# Reading a minibinder's interface with adenylate kinase

A tryptophan sits in a loop of our target, adenylate kinase from Actinomycetota, with a glycine and an arginine just before it. What should an 87-residue minibinder offer a site like this? All structures and binding effects here are computed predictions, and none is measured in a laboratory.

Target sequence: MRGHRLLVTGPSGAGSTTLGRSLATLWAVPHADVDDYLWLPTAPPYTHKRPVEERLALMHALFVPRAAWVLSGSLRGWGDGVIAQADGVVFLTIDADTRMDRLKRREYVRYGESIENGGAHEAAHHDFMHWARGYEDTEVPGRRSKDERWLARLTCPVLRLDSTRPLDLLVKAVTDWCGEEVTAGGRRP

Starting binder: SREEIIEAYKEVVREIRKLAKRLPLESIKEFFADFLEEYGFKELLDYFGFLKPVDIEDLEDFIDDFMEDNGDPEVYEDLVEFLKEQE

Folding the sequences together gives this model.
């Protein structure tokens, strides 16, 4: 489906980038990954945040004015002006065990054996995994509850999908939903 | 560290909830908007007005996002002190 501006998001490990890339490829529209704007391109990566003004300037220079695109990731707290441009939001849900398994694999892909057995990134890896496991916690900050409150305030259509489903079924579900619930250039309360 | 950010946020939440026992949400939102303006966070001030938090939890969620992205411990400490001054 073409001609829509879509945000694909969810908790860390939910697979929003994989789905976003697949949709954008199928629809022949730009795919934007929030991480490319959030992080400076350093070695090692994902260590230094880009200033917010620079993130927004790059987003507006590269994709935001276009009639259609797929943005994947989380940008609340700094990118809500971009979120307001979206015609719809896809929110991926996932059980904690599957999410944590995915995150562990992604950490290994990103950092290799350095996350284990006294490696250079072991402490950071453990801190990240501990933080990520707490998504379901109901105590402050209550990140699942925070996501639910945020979704409830959106004025555009929202589609919730179980991201443990096969990717081709997720792509079909989003495509069908866009044809029925998302109007070009339309955002509705 | 992420632990330090979480602990700073919990302290901010404690102070906000103290204020909420005796002040309406709109007064507390004005205090936070004043803080953002004083610290030169004009872009975030516009964003704060855009979200229009409707209850204390929404305000706390906005502040959590702010602290995570602007993770300077001195800013957190200043926010806590700013809120205490409104008590």
């Amino acid at each position: 489906m073409r001609g829509h501006r879509l945000l694909v998001t969810g908790p860390s490990g939910a697979g929003s980038t994989t789905l976003g890339r697949s949709l954008a490829t199928l629809w022949a529209v730009p795919h934007a990954d929030v991480d490319d704007y959030l992080w400076l391109p350093t070695a090692p990566p994902y260590t230094h945040k880009r200033p917010v003004e620079e993130r927004l300037a790059l987003m507006h220079a590269l994709f935001v004015p276009r009639a259609a695109w797929v943005l994947s990731g989380s940008l609340r707290g700094w990118g809500d002006g971009v979120i307001a441009q979206a015609d719809g939001v896809v929110f991926l849900t996932i059980d904690a065990d599957t999410r944590m398994d995915r995150l562990k694999r992604r950490e290994y892909v990103r950092y290799g054996e350095s996350i284990e057995n006294g490696g250079a990134h072991e402490a950071a890896h453990h801190d990240f995994m501990h933080w990520a496991r707490g998504y379901e916690d109901t105590e402050v900050p209550g990140r699942r509850s925070k996501d639910e409150r945020w979704l409830a305030r959106l004025t555009c259509p929202v589609l919730r999908l179980d991201s443990t489903r096969p990717l081709d079924l997720l792509v079909k579900a989003v495509t069908d939903w866009c044809g029925e619930e998302v109007t070009a250039g339309g955002r509705r309360p | 560290s992420r632990e330090e950010i979480i602990e700073a946020y919990k302290e901010v939440v404690r102070e906000i909830r103290k204020l909420a026992k005796r002040l309406p949400l709109e007064s507390i939102k004005e205090f936070f908007a004043d803080f953002l303006e004083e610290y030169g966070f004009k872009e975030l001030l516009d964003y704060f007005g855009f979200l229009k938090p409707v209850d204390i939890e929404d305000l706390e969620d906005f502040i959590d996002d702010f602290m995570e992205d602007n993770g300077d411990p001195e800013v957190y400490e200043d926010l806590v002190e700013f809120l205490k001054e409104q008590e």

That tryptophan is the target's Trp78. Every swap is made in the binder, and each variant is built on, and compared with, the best design so far.

## Ile6 to Pro, Leu51 to His, Asp58 to Leu

What's the verdict on these three swaps?

Prediction: Unfavourable, with weaker binding. Asp58 starts with a salt bridge to the target's Arg153, which leucine cannot form, and proline may disrupt helix 1. The variant cannot be placed reliably on the target, so both explanations are inferences.

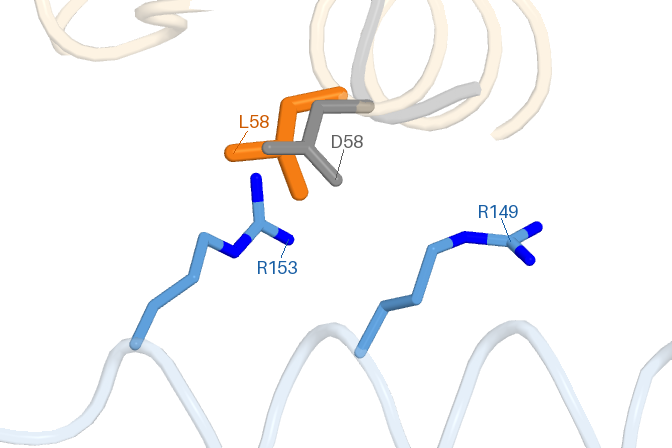
Asp58 to Leu near the target's Arg149 and Arg153, with the old side chain gray, the new one orange and target residues blue. Each close-up shows one of several predicted models, with close polar atoms joined by dashes; the discussion ignores those that don't recur across predictions.

## Glu43 to Asp, Leu44 to Glu, Asp69 to Ser

Should this set go into affinity maturation?

Prediction: No; it seems to undermine binding. Serine lacks the charge that pairs Asp69 with the target's Arg55, while Glu44 puts a charge where a hydrophobic side chain was. Either could hurt, but no dependable bound structure emerges to check.

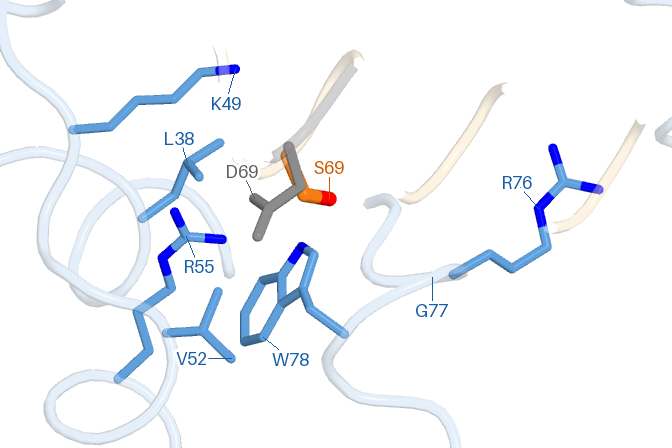
Asp69 to Ser among the target's Lys49, Arg55 and Trp78.

## Arg2 to Asn, Asp61 to Tyr

True or false: this pair weakens predicted binding.

Prediction: True, it becomes weaker. In the starting design, Arg2 rests against the target's Trp131 and Asp61 pairs with its Arg149. A shorter side chain and a lost charge plausibly loosen both spots, though the variant's placement is uncertain. We keep the starting design.

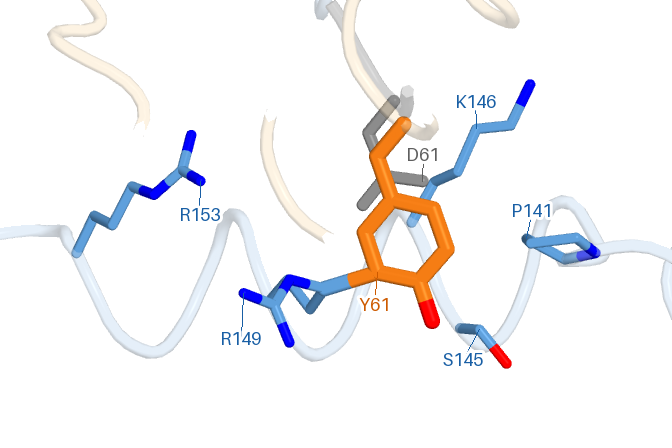
Asp61 to Tyr beside the target's Lys146, Arg149 and Arg153.

## Arg2 to Tyr, Phe48 to Tyr, Asp58 to Glu

How do we judge this combination?

Prediction: Favourable: binding improves greatly. Where Arg2 meets only the target's Trp131, Tyr2 lies against Asp127, Phe128 and Trp131, with a backbone hydrogen bond to Asp127. An aromatic ring seems well suited to those aromatic neighbours. Phe48 has no consistent partner, but Tyr48 reaches the target's Gly77 and Trp78, and Glu58 preserves the salt bridge to its Arg153.

Elsewhere, the binder's Tyr47 gains contact with the target's Val52, and Asp65 slips off the target's Gly77. All three swaps carry forward and share the credit.

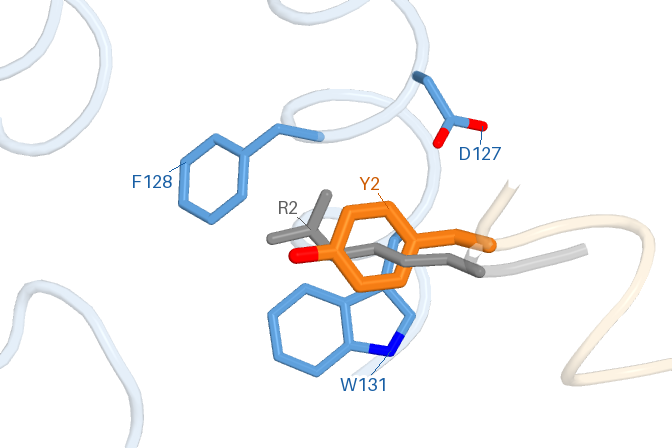
Arg2 to Tyr with the target's Asp127, Phe128 and Trp131.

## Asp64 to Ser

Does Asp64 to Ser belong in affinity maturation?

Prediction: No; it appears to reduce binding. The salt bridge to the target's Lys146 becomes a hydrogen bond. Serine still reaches the same partner, which suggests that a neutral hydroxyl is a poor substitute for a negative charge beside this lysine.

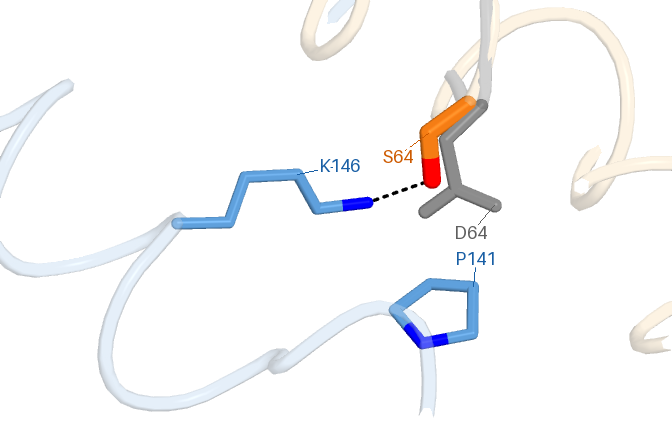
Asp64 to Ser near the target's Pro141 and Lys146.

## Glu68 to Ala

True or false: Glu68 to Ala lowers modelled affinity.

Prediction: True, affinity drops. Alanine keeps the backbone hydrogen bond to the target's Lys49 but gives up a salt bridge to its Lys146. The binder's Tyr47 also loses the target's Val52. Again, taking an acid away from Lys146 looks costly.

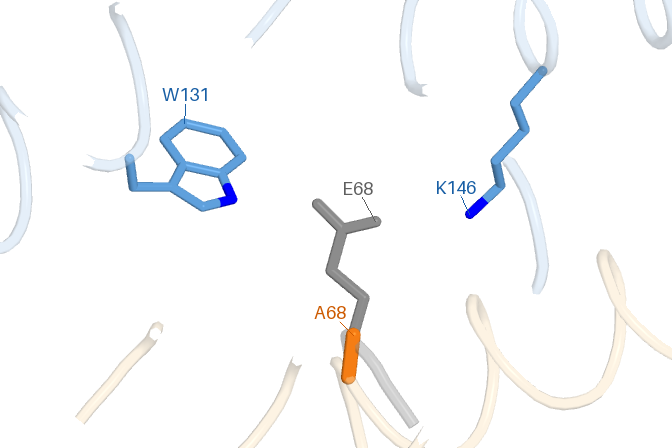
Glu68 to Ala with the target's Trp131 and Lys146.

## Tyr47 to Val, Phe62 to Tyr

What's the verdict on these two together?

Prediction: Favourable, with stronger binding. Tyr47 leans on the target's Val52 and Leu56, whereas the compact, hydrophobic Val47 settles against its Trp78. The binder's Asp65 also regains the target's Gly77. Position 62 only grazes the target's Arg153 with either ring, so the visible change centres on position 47, but neither swap is tested alone. Both carry forward.

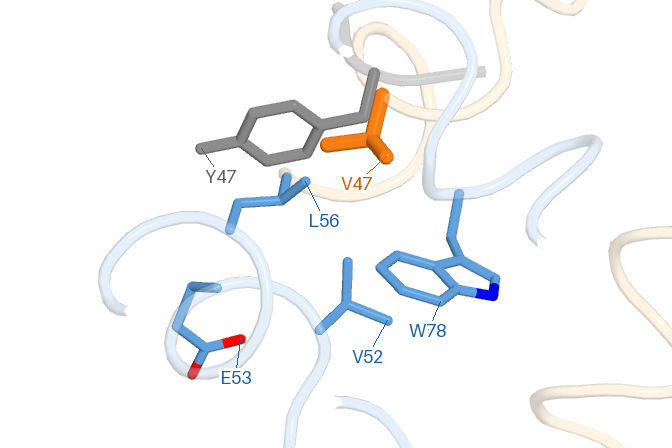
Tyr47 to Val among the target's Val52, Glu53, Leu56 and Trp78.

## Glu3 to Lys, Leu44 to Met, Asn70 to Gly

Would you take this trio into affinity maturation?

Prediction: No; it seems to undermine binding severely. Glu3 sits near the target's like-charged Asp127, so lysine looks reasonable on paper. However, Met44 replaces a leucine resting on the target's Val52, and Gly70 may loosen a binder loop. Without a trustworthy bound arrangement, the cause stays open.

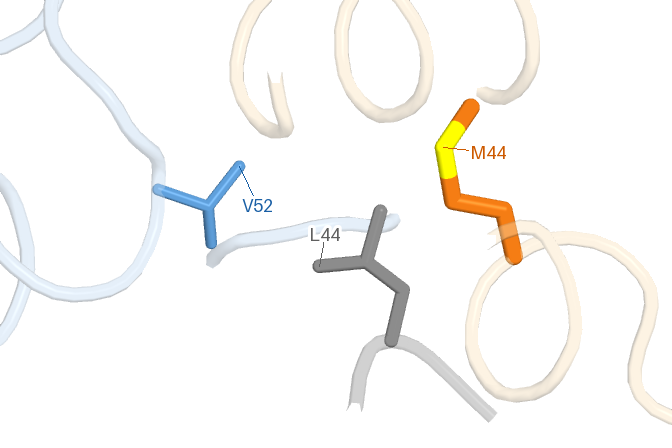
Leu44 to Met beside the target's Val52, with the variant overlaid on the earlier design's pose.

## Asp61 to Glu, Asp65 to Leu

True or false: these swaps give a weaker computed binder.

Prediction: True, and by a wide margin. Glu61 retains salt bridges to the target's Arg149 and Arg153 but no longer rests on its Lys146. Leu65 still touches the target's Arg76 and Gly77, yet forfeits salt bridges to Arg76 and Lys146. That lost charge is a likely cause, although the swaps are not separated.

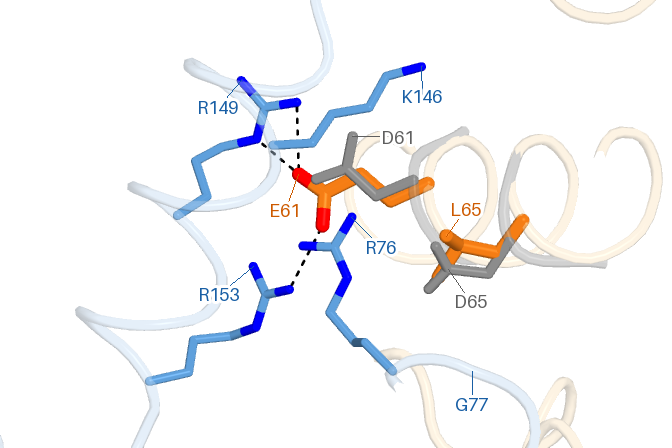
Asp61 to Glu and Asp65 to Leu with the target's Arg76, Gly77, Lys146, Arg149 and Arg153.

## Tyr2 to Arg, Asp65 to Glu, Glu68 to Arg

What's your call on this set?

Prediction: Unfavourable, with much weaker binding. The ring that meets the target's Phe128 and Trp131 is gone, Arg68 brings positive charge near the target's Lys49, and Glu65 lengthens an acid already paired with its Arg76 and Lys146. Any of these might contribute, and the new contacts are too uncertain to read.

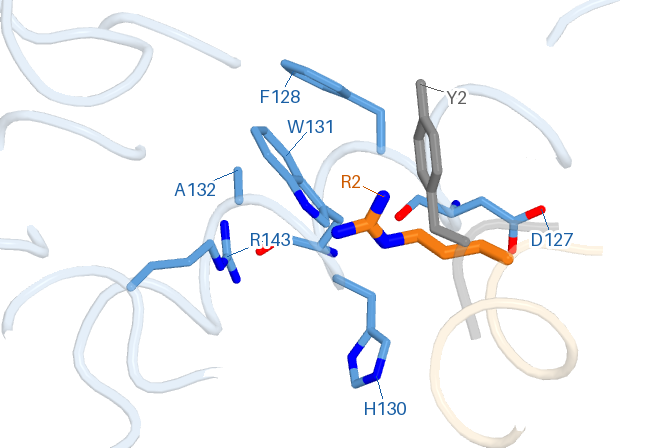
Tyr2 to Arg near the target's Asp127, Phe128 and Trp131, with the variant superimposed on the earlier design's pose.

## Val13 to Met, Asp64 to Gln, Asp69 to Ile

Should affinity maturation include these three?

Prediction: No; binding seems to fall sharply. Met13 loses valine's contact with the target's Val140. Gln64 merely brushes the target's Lys146, where aspartate forms a salt bridge. Ile69 stays against the target's Trp78 but loses salt bridges to Lys49 and Arg55, plus the backbone hydrogen bond to Lys49. These losses probably add up.

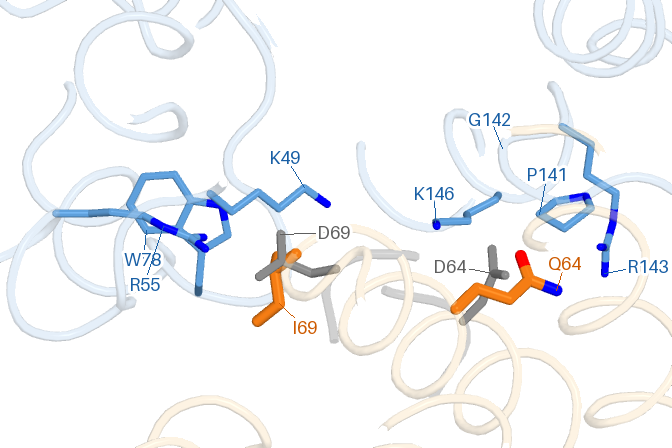
Asp69 to Ile and Asp64 to Gln with the target's Lys49, Arg55, Trp78 and Lys146.

## Glu3 to Ala, Asp61 to Gln, Asp69 to His

True or false: this combination reduces expected binding.

Prediction: True, it becomes far weaker. Asp61 pairs with the target's Arg149 and Arg153, and Asp69 with its Lys49 and Arg55. Neither replacement is negative, which may outweigh any relief from removing Glu3's charge near the target's Asp127. The variant finds no convincing placement.

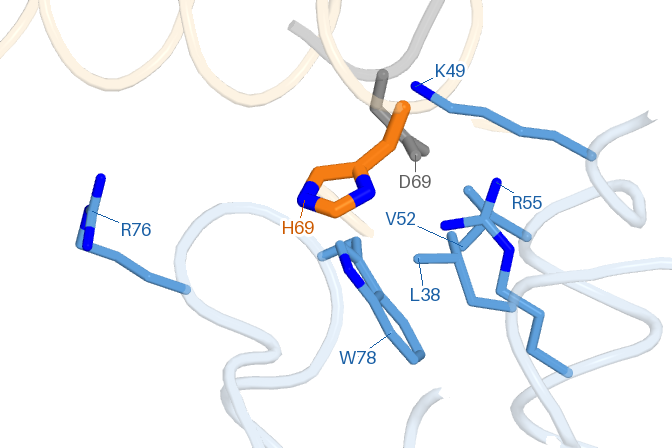
Asp69 to His among the target's Lys49, Arg55, Arg76 and Trp78.

## Asp61 to Tyr

What's the verdict on Asp61 to Tyr alone?

Prediction: Strongly unfavourable, with far weaker binding. Tyrosine lies against the target's Lys146 and Arg149, but the salt bridges to Arg149 and Arg153 disappear. With the swap isolated, we can infer that a ring's surface does not compensate for lost charge in this basic patch.

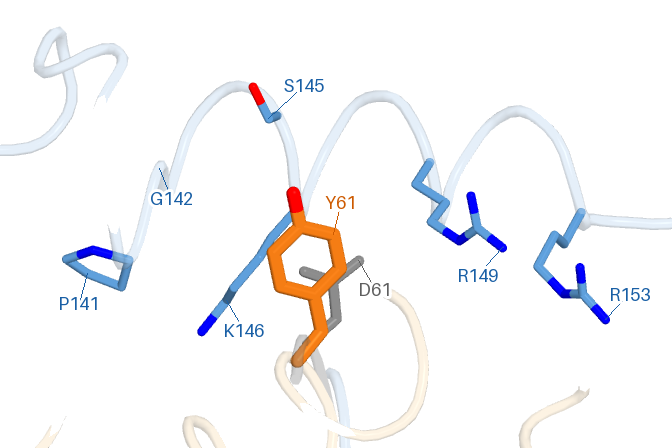
Asp61 to Tyr with the target's Pro141, Lys146, Arg149 and Arg153.

## Tyr48 to Trp

Should Tyr48 to Trp go into affinity maturation?

Prediction: Optional; binding seems about the same. Either ring covers the target's Gly77 and Trp78, although the binder's Asp65 loses its contact with Gly77. The larger ring appears to fit without adding anything, so Tyr48 stays.

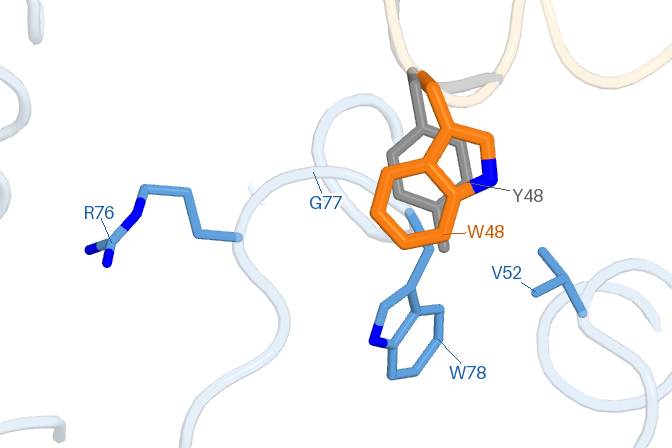
Tyr48 to Trp beside the target's Val52, Arg76, Gly77 and Trp78.

## Glu3 to Thr

True or false: Glu3 to Thr weakens predicted binding.

Prediction: False, it becomes stronger. Glu3 touches the target's His130 but holds a negative charge close to its Asp127. Neutral Thr3 instead hydrogen bonds to Asp127, through both backbone and side chain. Trading repulsion for a polar partnership probably explains the gain, and Thr3 carries forward. Lysine and alanine also remove this acid, but their accompanying swaps may mask any benefit.

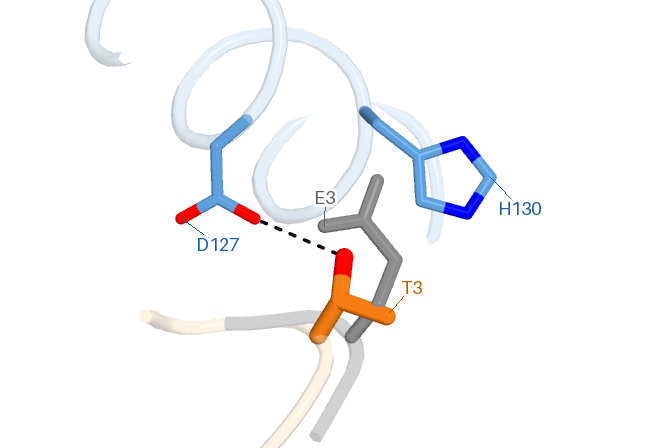
Glu3 to Thr near the target's Asp127 and His130.

## Ser1 to Tyr

How do we judge Ser1 to Tyr?

Prediction: Unfavourable: binding weakens. Both serine and tyrosine only skim the target's Asp127, so the contacts do not explain the result. Ser1 stays.

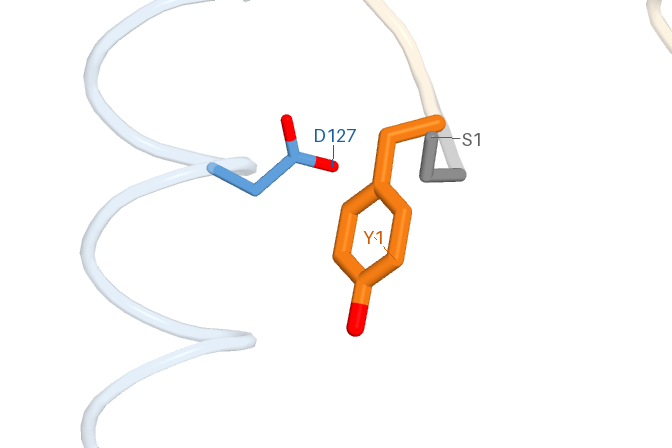
Ser1 to Tyr beside the target's Asp127.

## What does this target want?

The best design overall combines Arg2 to Tyr, Glu3 to Thr, Tyr47 to Val, Phe48 to Tyr, Asp58 to Glu and Phe62 to Tyr. It is predicted to bind far better than the start, with a confidently modelled interface.

Final binder: SYTEIIEAYKEVVREIRKLAKRLPLESIKEFFADFLEEYGFKELLDVYGFLKPVDIEELEDYIDDFMEDNGDPEVYEDLVEFLKEQE

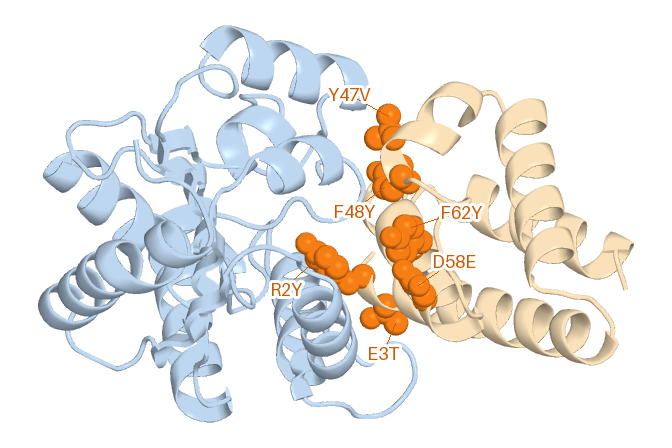
The whole final complex, with the target pale blue, the binder pale orange and side chains that differ from the start as orange spheres.

The predictions favour an acidic face on the binder's helix 4, where Glu57, Glu58, Asp61, Asp64, Asp65, Glu68 and Asp69 meet the target's Lys49, Arg76, Lys146, Arg149 and Arg153. Single swaps support keeping the charge at positions 61, 64 and 68, most strongly at 61.

On helix 1, they favour aromatic Tyr2 against the target's Phe128 and Trp131, and a small, neutral hydrogen bonder at position 3 beside its Asp127, while the binder's Tyr9 and Val13 cover the target's Val140. On helix 3, they favour compact Val47 and a tyrosine or tryptophan at 48 against the target's Trp78. The gains at positions 2, 47 and 48 come from combined swaps, so their individual shares are unknown.

What should we avoid? The predictions argue against a bulky ring at position 1, an acid beside the target's Asp127 and, above all, trading helix 4's salt bridges for neutral side chains, even ones that still touch the target.